Shaping a minibinder against a Weeksellaceae methyltransferase domain

The starting design is an 81-residue minibinder that rests mainly on its second and third helices. Its sequence: DALREFVEELLRQPTLTANTVQDAVFDLYEEDQSPRADAIALEIFREIYLAGRRGPAAFSSAEFDAAMRRLLRRILAALDQ

Its target is a methyltransferase domain-containing protein from Weeksellaceae, shown here possibly as a single domain: MNYNLIAPYYHSLSQLFFLNRQHQAHFLILNHLKNGDQLLWVGGGAGKFIPELEKLNLELEIDYVDFSSKMIEFAQKETTSNVKINFIVADIFEFKTNKSYDVIMTTFLFDHFQQKRAEELFIQLRNYLRPKGIWFYVDFVQNQKGWQKRITAIMLRFFRIAIGLTISELPEMHSIFDQYFKAIERQHFFKKYIESIVYQKK

Predicted structure:
Amino acid sequence: MNYNLIAPYYHSLSQLFFLNRQHQAHFLILNHLKNGDQLLWVGGGAGKFIPELEKLNLELEIDYVDFSSKMIEFAQKETTSNVKINFIVADIFEFKTNKSYDVIMTTFLFDHFQQKRAEELFIQLRNYLRPKGIWFYVDFVQNQKGWQKRITAIMLRFFRIAIGLTISELPEMHSIFDQYFKAIERQHFFKKYIESIVYQKK
Amino acid sequence: DALREFVEELLRQPTLTANTVQDAVFDLYEEDQSPRADAIALEIFREIYLAGRRGPAAFSSAEFDAAMRRLLRRILAALDQ
Repeated sequence: MNYNLIAPYYHSLSQLFFLNRQHQAHFLILNHLKNGDQLLWVGGGAGKFIPELEKLNLELEIDYVDFSSKMIEFAQKETTSNVKINFIVADIFEFKTNKSYDVIMTTFLFDHFQQKRAEELFIQLRNYLRPKGIWFYVDFVQNQKGWQKRITAIMLRFFRIAIGLTISELPEMHSIFDQYFKAIERQHFFKKYIESIVYQKK
Repeated sequence: DALREFVEELLRQPTLTANTVQDAVFDLYEEDQSPRADAIALEIFREIYLAGRRGPAAFSSAEFDAAMRRLLRRILAALDQ
């Protein structure tokens, strides 16, 4: 299988199938950003939500991390003036920084990883978050039942065949978030298949 | 049957986009979780994937609409067998 032909363009189910639906799931964070906030954003993809951040007229600084150089190329085309974006092509597991952030945004990130890797990444990113910091979590719902589980299984099977994705089920993230964070706001989108959660550090 | 109605309803739409087809697939699964529904969903996901490789604009393009209609007509013919 040739990972390099496919991976640079799309590396998750959400980036391929739900591009237009992902946009609405991002809006929940807009009421939680403050002037001068420093953000770490992982999973921003092609940067289609960047203009909405710019419209806030807040001075924001964003470290924008994505594994795909092609996604970063698309995101770099978005023009900003109040939002300063540092684009970083990196494997998030290899990403190291001495910075601490007011806000972490993970948008359709954890659907890439098996449970153990997802938990390791959670701990790594939590260490970058300042006290009283906010973690904006957007992903597929965890409590899938009936038909949701079936269609998720079919989509993951398709991804395995098409691009070699190795996961067979979505990681369960609510339990680990609940140990360290309080969910202060939650919304569901697209037939309750997508969730956005604003987590505040305990 | 639910699968035939699903295909016929989509073919009645004036324009097919990835969003409208995805909505219909999710609606189908609320009613029909059969291996036949799985097979149809996989073929539809393949067409959406191929469109996505051309970029986000392809999801609402005339090319996508035409390709999806060709697929749906083939599926309908197979259901008539």

The binder's helices cover a largely hydrophobic surface, including the target's Phe17, Trp147, Ile151, Ile154 and Phe158, with salt bridges to Arg21, Arg150 and Lys191. Every structure and binding change below is a computational prediction, not an observation. Substitutions are always in the binder, and each candidate is built on, and compared with, the best design so far.

Is Glu30Leu+Ser34Thr+Pro35Leu+Tyr49Leu a good or a bad idea for binding? A bad idea: predicted binding drops. Glu30 lay against the target's Trp147, Ser34 and Pro35 grazed Arg150, and Tyr49 covered a hydrophobic patch around Phe158. The candidate cannot be placed reliably, and no single substitution can be blamed.

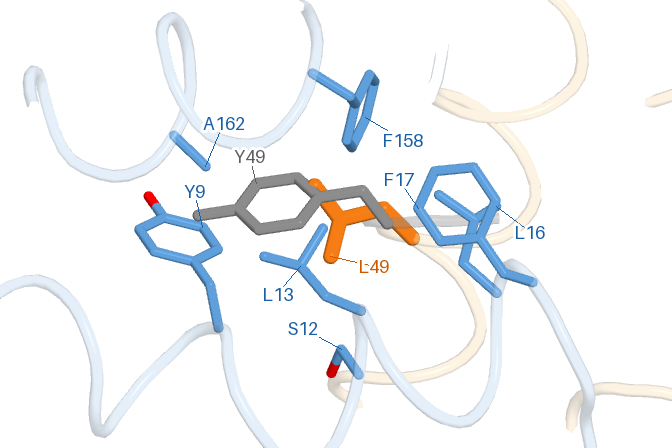
Tyr49Leu near the target's Leu16, Phe158 and Ala162, with the old side chain gray, the new one orange and target residues blue. These views use one predicted model apiece and draw its polar contacts as dashes; the description keeps to bonds found in a majority of the models.

Is Asp38Asn beneficial, detrimental or neutral? Strongly detrimental, by prediction. Asp38, in helix 3, formed a salt bridge with the target's Arg150 and touched Ile154. Asparagine keeps the size but drops the charge, and no dependable binding mode remains, suggesting that the charge matters.

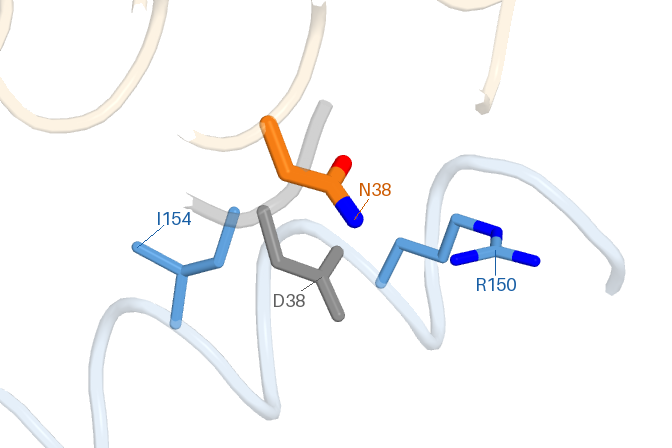
Asp38Asn beside the target's Arg150 and Ile154.

Would Arg46Lys be a gain or a loss? Seemingly neither: computed binding holds steady. Both long, positive side chains reach from helix 3 to the target's Phe158, so they appear interchangeable. Arg46 stays.

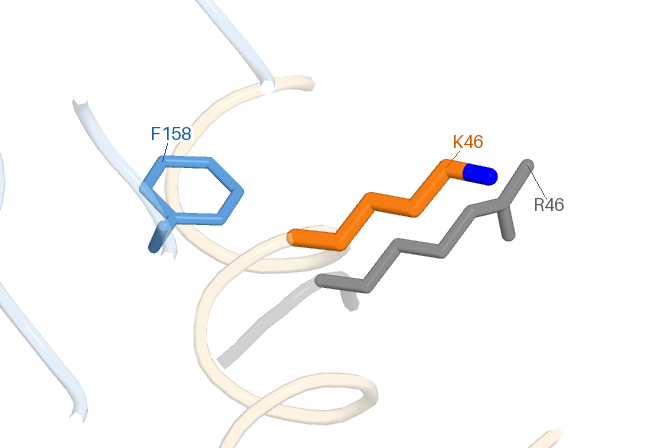
Arg46Lys beside the target's Phe158.

Does Tyr29Arg bind more or less tightly? Much less tightly, the prediction says, with no trustworthy placement. The helix 2 tyrosine leaned on the target's Trp147, Arg150 and Ile151. Arginine probably suffers both from losing the ring and from bringing positive charge near Arg150.

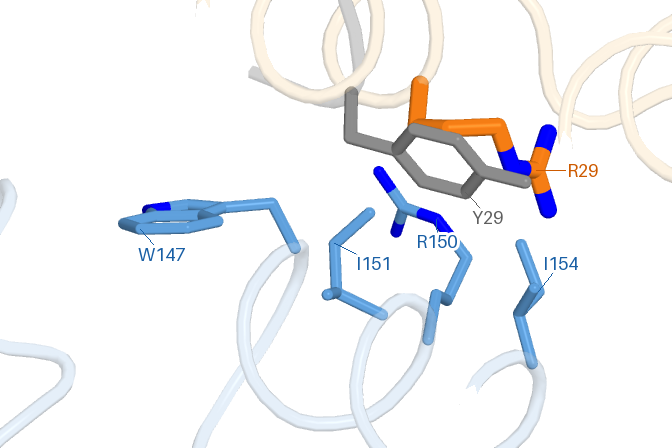
Tyr29Arg among the target's Trp147, Arg150 and Ile151.

What about Phe26Leu: good idea or bad? Bad, as modelled binding falls. Phe26, in helix 2, nestled among the target's Phe18, Trp147, Ile151, Phe190, Lys191 and Tyr193. Branched leucine may fit this aromatic pocket poorly, though the resulting complex is too uncertain to tell.

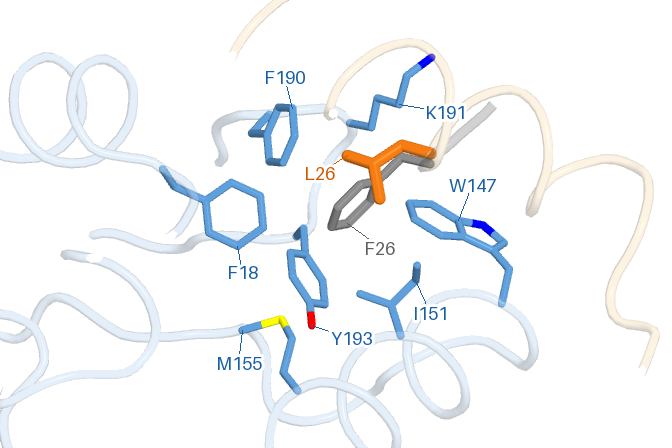
Phe26Leu among the target's Phe18, Trp147, Phe190 and Tyr193.

Which label suits Gln22Lys+Phe26Val+Arg46Glu+Ile48Thr: beneficial, detrimental or neutral? Detrimental to predicted binding. Besides altering position 26, it replaces Gln22, which hydrogen-bonded to the backbone of the target's Phe17, makes Ile48 polar beside that ring, and reverses a charge near Phe158. No convincing complex emerges, and the effects cannot be separated.

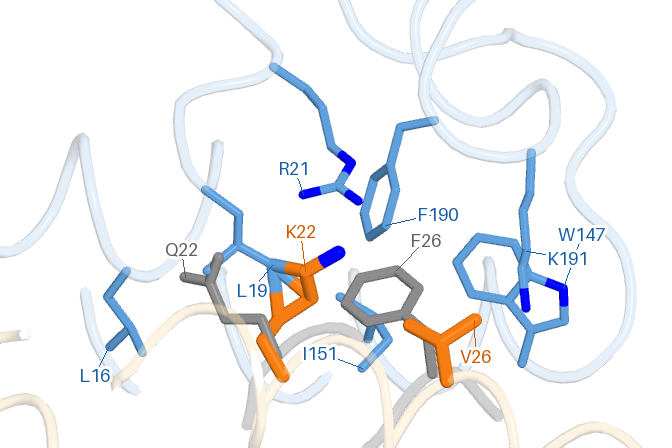
Phe26Val and Gln22Lys near the target's Arg21, Trp147 and Phe190.

Is Glu30Gln a gain or a loss? A predicted gain, and it is carried forward. Both residues lie against the target's Trp147, so the contacts do not explain it. A neutral amide may simply be less costly than a carboxylate to shield from water beside the ring.

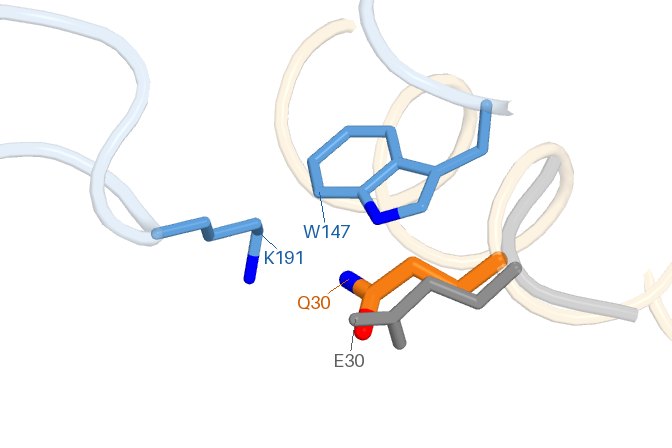
Glu30Gln near the target's Trp147 and Lys191.

Does Ile48Phe hold the target more or less tightly? More tightly, as computed, and it is kept. Position 48, in helix 3, still meets the target's Phe17, while the binder's Gln22 gains contact with Phe18. A broad ring plausibly covers this aromatic surface better than isoleucine.

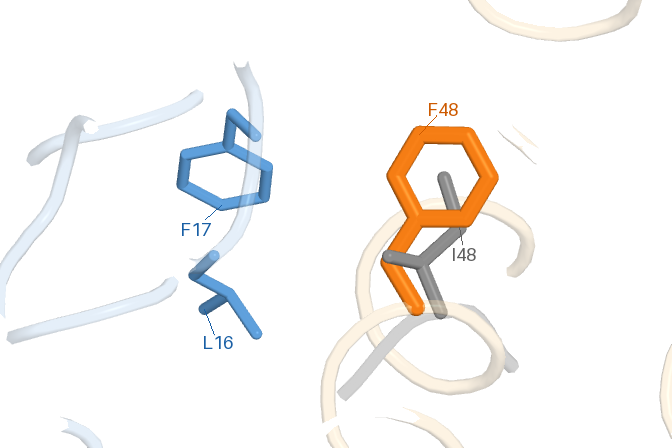
Ile48Phe beside the target's Leu16 and Phe17.

Is Phe26Trp a good idea? Neither good nor bad: predicted binding is about level. Tryptophan keeps the phenylalanine's contacts and also reaches the target's Phe18. The pocket seems to accept extra bulk without rewarding it, so Phe26 stays.

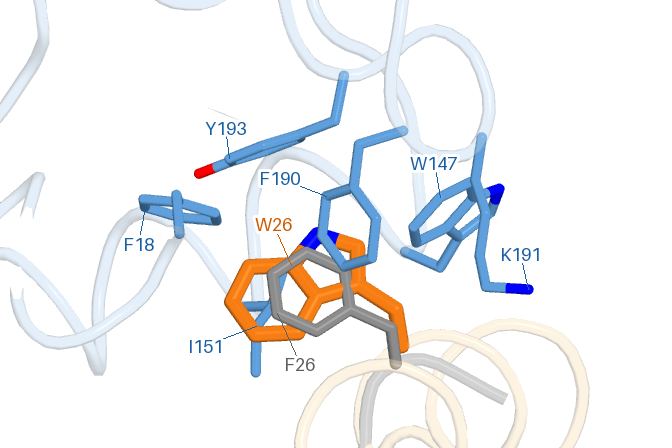
Phe26Trp among the target's Phe18, Trp147, Phe190 and Tyr193.

Should Gln33Asp be called beneficial, detrimental or neutral? Detrimental, in the prediction. This loop glutamine touched the target's Trp147 and hydrogen-bonded through its backbone to Arg150. Aspartate only rests against Arg150, while the binder's Asp32 takes over the hydrogen bond. An acid near arginine looks attractive, but no salt bridge forms to offset the lost contact.

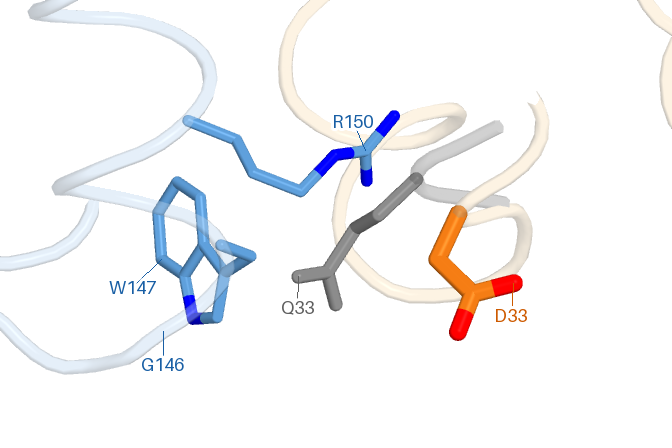
Gln33Asp near the target's Trp147 and Arg150.

Would you count Asp23His as a gain or a loss? A computed loss. In helix 2, a salt bridge to the target's Arg21 gives way to a hydrogen bond and contact with Phe190. These apparently do not make up for the charge pair.

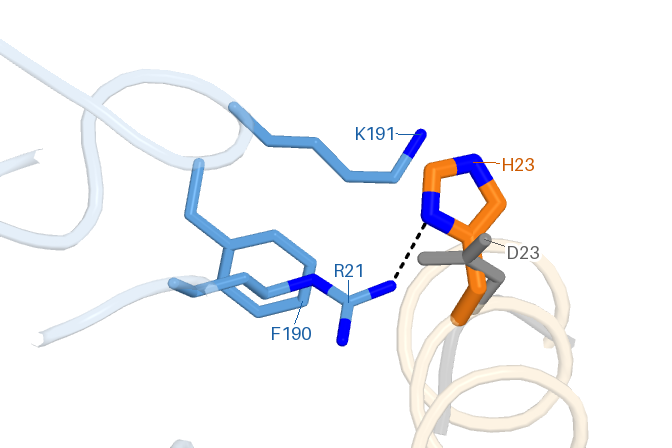
Asp23His near the target's Arg21 and Phe190.

Is Gln30Trp a tighter or a looser binder? Far looser, by prediction. Tryptophan touches the target's Trp147 just as glutamine did, so the contacts leave the drop unexplained. The site may be ill suited to such bulk.

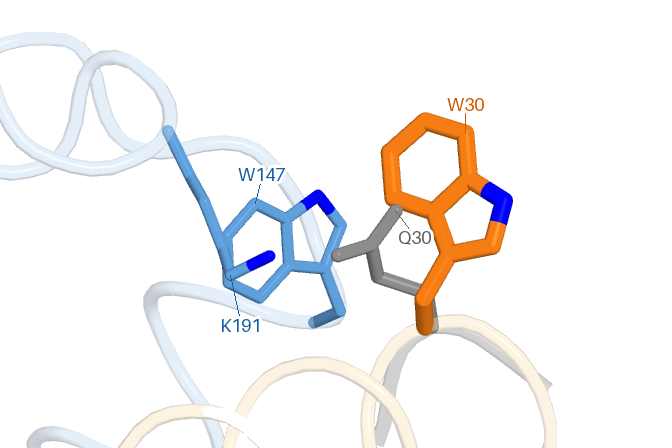
Gln30Trp near the target's Trp147 and Lys191.

Phe45His: good idea or bad? Very bad, with predicted binding sharply down. From helix 3, Phe45 spanned the target's Phe17, Ile151, Ile154, Met155 and Phe158. Histidine retains only Phe17, and the binder's Phe48 loses its contact there. A smaller, polar ring probably cannot fill this oily center.

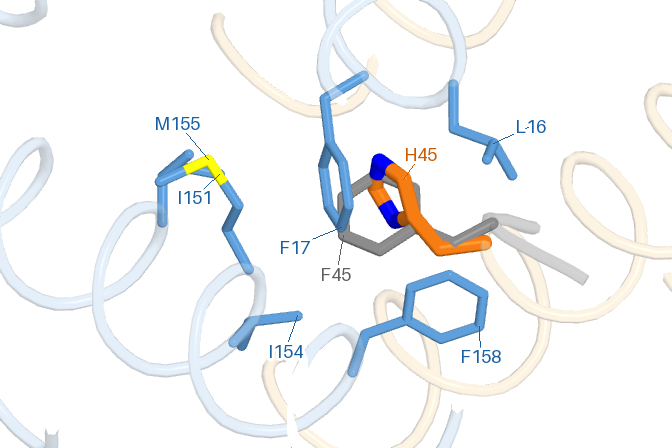
Phe45His among the target's Phe17, Ile151, Ile154, Met155 and Phe158.

Is Tyr49Ile best labelled beneficial, detrimental or neutral? Strongly detrimental, as modelled. In the best design so far, Tyr49 lies against the target's Phe158; isoleucine keeps that contact and adds Ile6 and Leu16. The contacts do not explain the loss, a reminder that touching more residues need not mean fitting better.

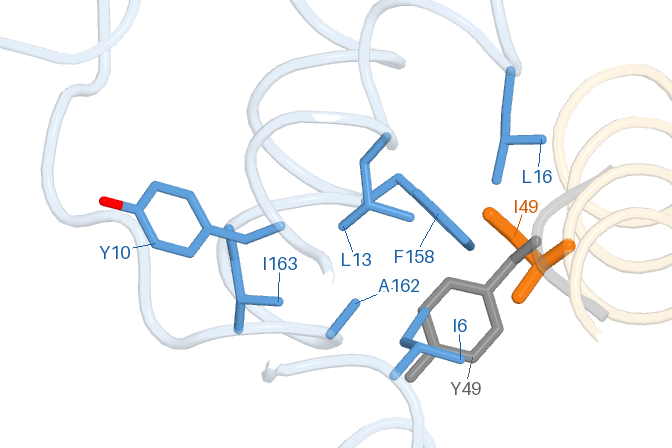
Tyr49Ile near the target's Ile6, Leu16 and Phe158.

Does Tyr29Met+Pro35Trp+Tyr49Ile+Phe59Glu gain or lose? It loses heavily in predicted binding. Met29 keeps the tyrosine's target partners, Arg150 and Ile151, Trp35 finds no lasting partner, Ile49 reaches Leu13 and Leu16, and Glu59 meets Leu19. The binder's Gln33 loses its contacts. Tyr49Ile was costly alone and may be enough to explain this.

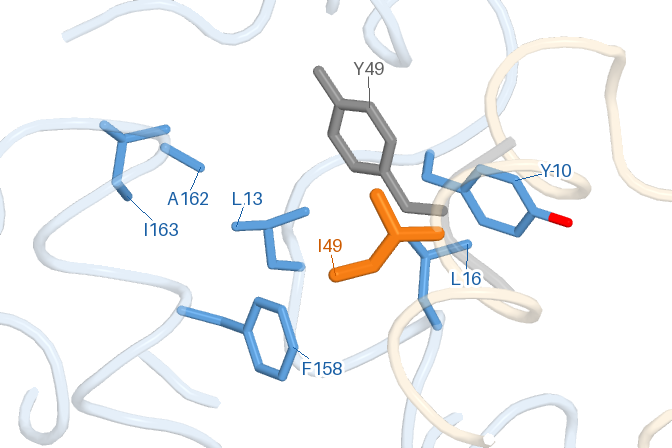
Tyr49Ile near the target's Leu13, Leu16 and Phe158.

Does Phe26Ala+Tyr29Phe+Ala41Leu+Leu42Met bind more or less tightly? More tightly, by prediction, and all four are kept. Ala26 retains only the target's Trp147 and Lys191, but Phe29 extends to Ile154, Leu41 covers Ile151 and Ile154 where alanine hardly reached, and Met42 stays on Ile154 and Phe158. Fuller packing over the isoleucines may offset the missing ring, though no substitution can be credited alone.

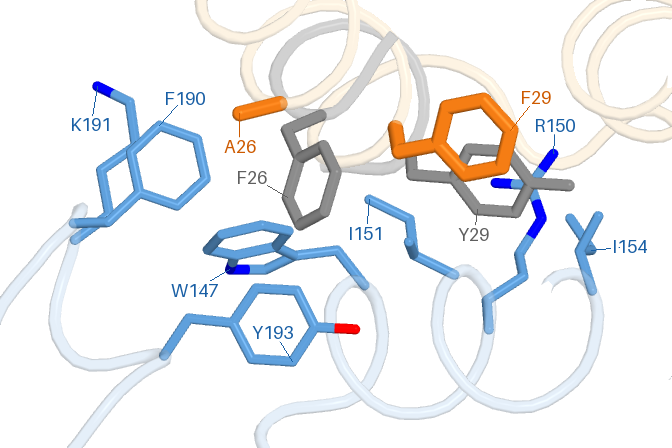
Phe26Ala and Tyr29Phe near the target's Trp147, Arg150, Ile151 and Ile154.

Is Asn19Asp+Gln22Gly+Ala57Asp+Phe59Tyr a good or a bad idea? A good one: computed affinity rises, and the set is carried forward. Asp19 hydrogen-bonds to the target's backbone at Leu19 and Asn20, giving up asparagine's contact with Arg21, and Gly22 sheds glutamine's hydrogen bonds. In helix 4, previously unengaged position 57 forms a salt bridge with the target's Lys48, and Tyr59 adds a hydrogen bond to the Gln15 backbone. These new polar links may outweigh the losses, but their shares are unknown.

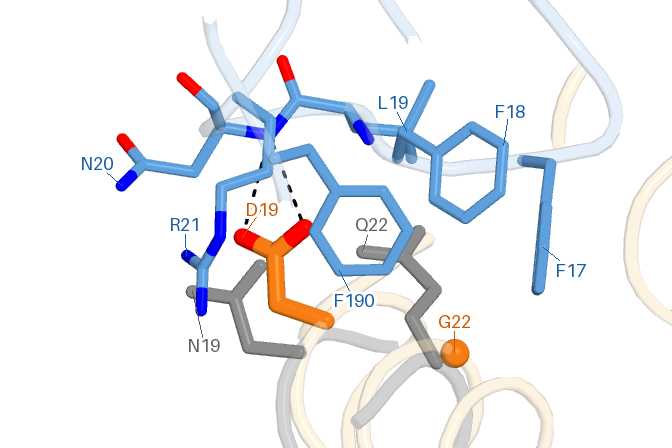
Gln22Gly and Asn19Asp near the target's Phe17, Leu19, Asn20 and Arg21.

How would you label Gly22Val: beneficial, detrimental or neutral? Neutral for predicted binding. Valine settles against the target's Phe17, Phe18 and Phe190, which glycine only brushed, but the binder's Phe45 and Tyr49 each lose a contact. The changes may cancel, and Gly22 stays.

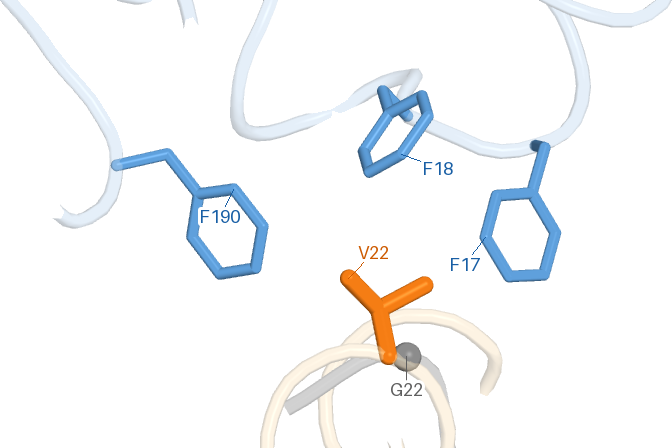
Gly22Val beside the target's Phe17, Phe18 and Phe190.

The best design overall combines Glu30Gln, Ile48Phe, Phe26Ala+Tyr29Phe+Ala41Leu+Leu42Met and Asn19Asp+Gln22Gly+Ala57Asp+Phe59Tyr. It is predicted to bind far better than the start, with a confidently modelled interface. Its sequence: DALREFVEELLRQPTLTADTVGDAVADLFQEDQSPRADAILMEIFREFYLAGRRGPDAYSSAEFDAAMRRLLRRILAALDQ

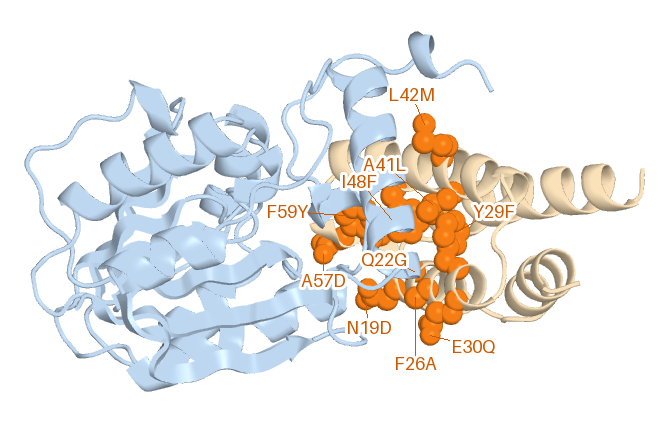
The final complex, target pale blue and binder pale orange, with side chains that differ from the start as orange spheres.

For this target, the predictions favor a hydrophobic center with an acidic rim. The binder's Phe45, Phe48 and Tyr49 lay rings over the target's Leu16, Phe17 and Phe158, while Phe29, Leu41 and Met42, supported only as part of a group, cover the area around Ile154. At the rim, the binder's Asp38 and Asp23 should keep their charges for the target's Arg150 and Arg21; Asp27 and Asp57 also pair with Lys191 and Lys48, though neither was tested alone. Binder position 30 does best with neutral glutamine. Extra bulk at 22 or 26 brings no predicted benefit, and 26 can be alanine alongside the accompanying substitutions. The predictions argue against histidine at 45, arginine at 29, tryptophan at 30, isoleucine at 49, leucine at 26 and aspartate at 33.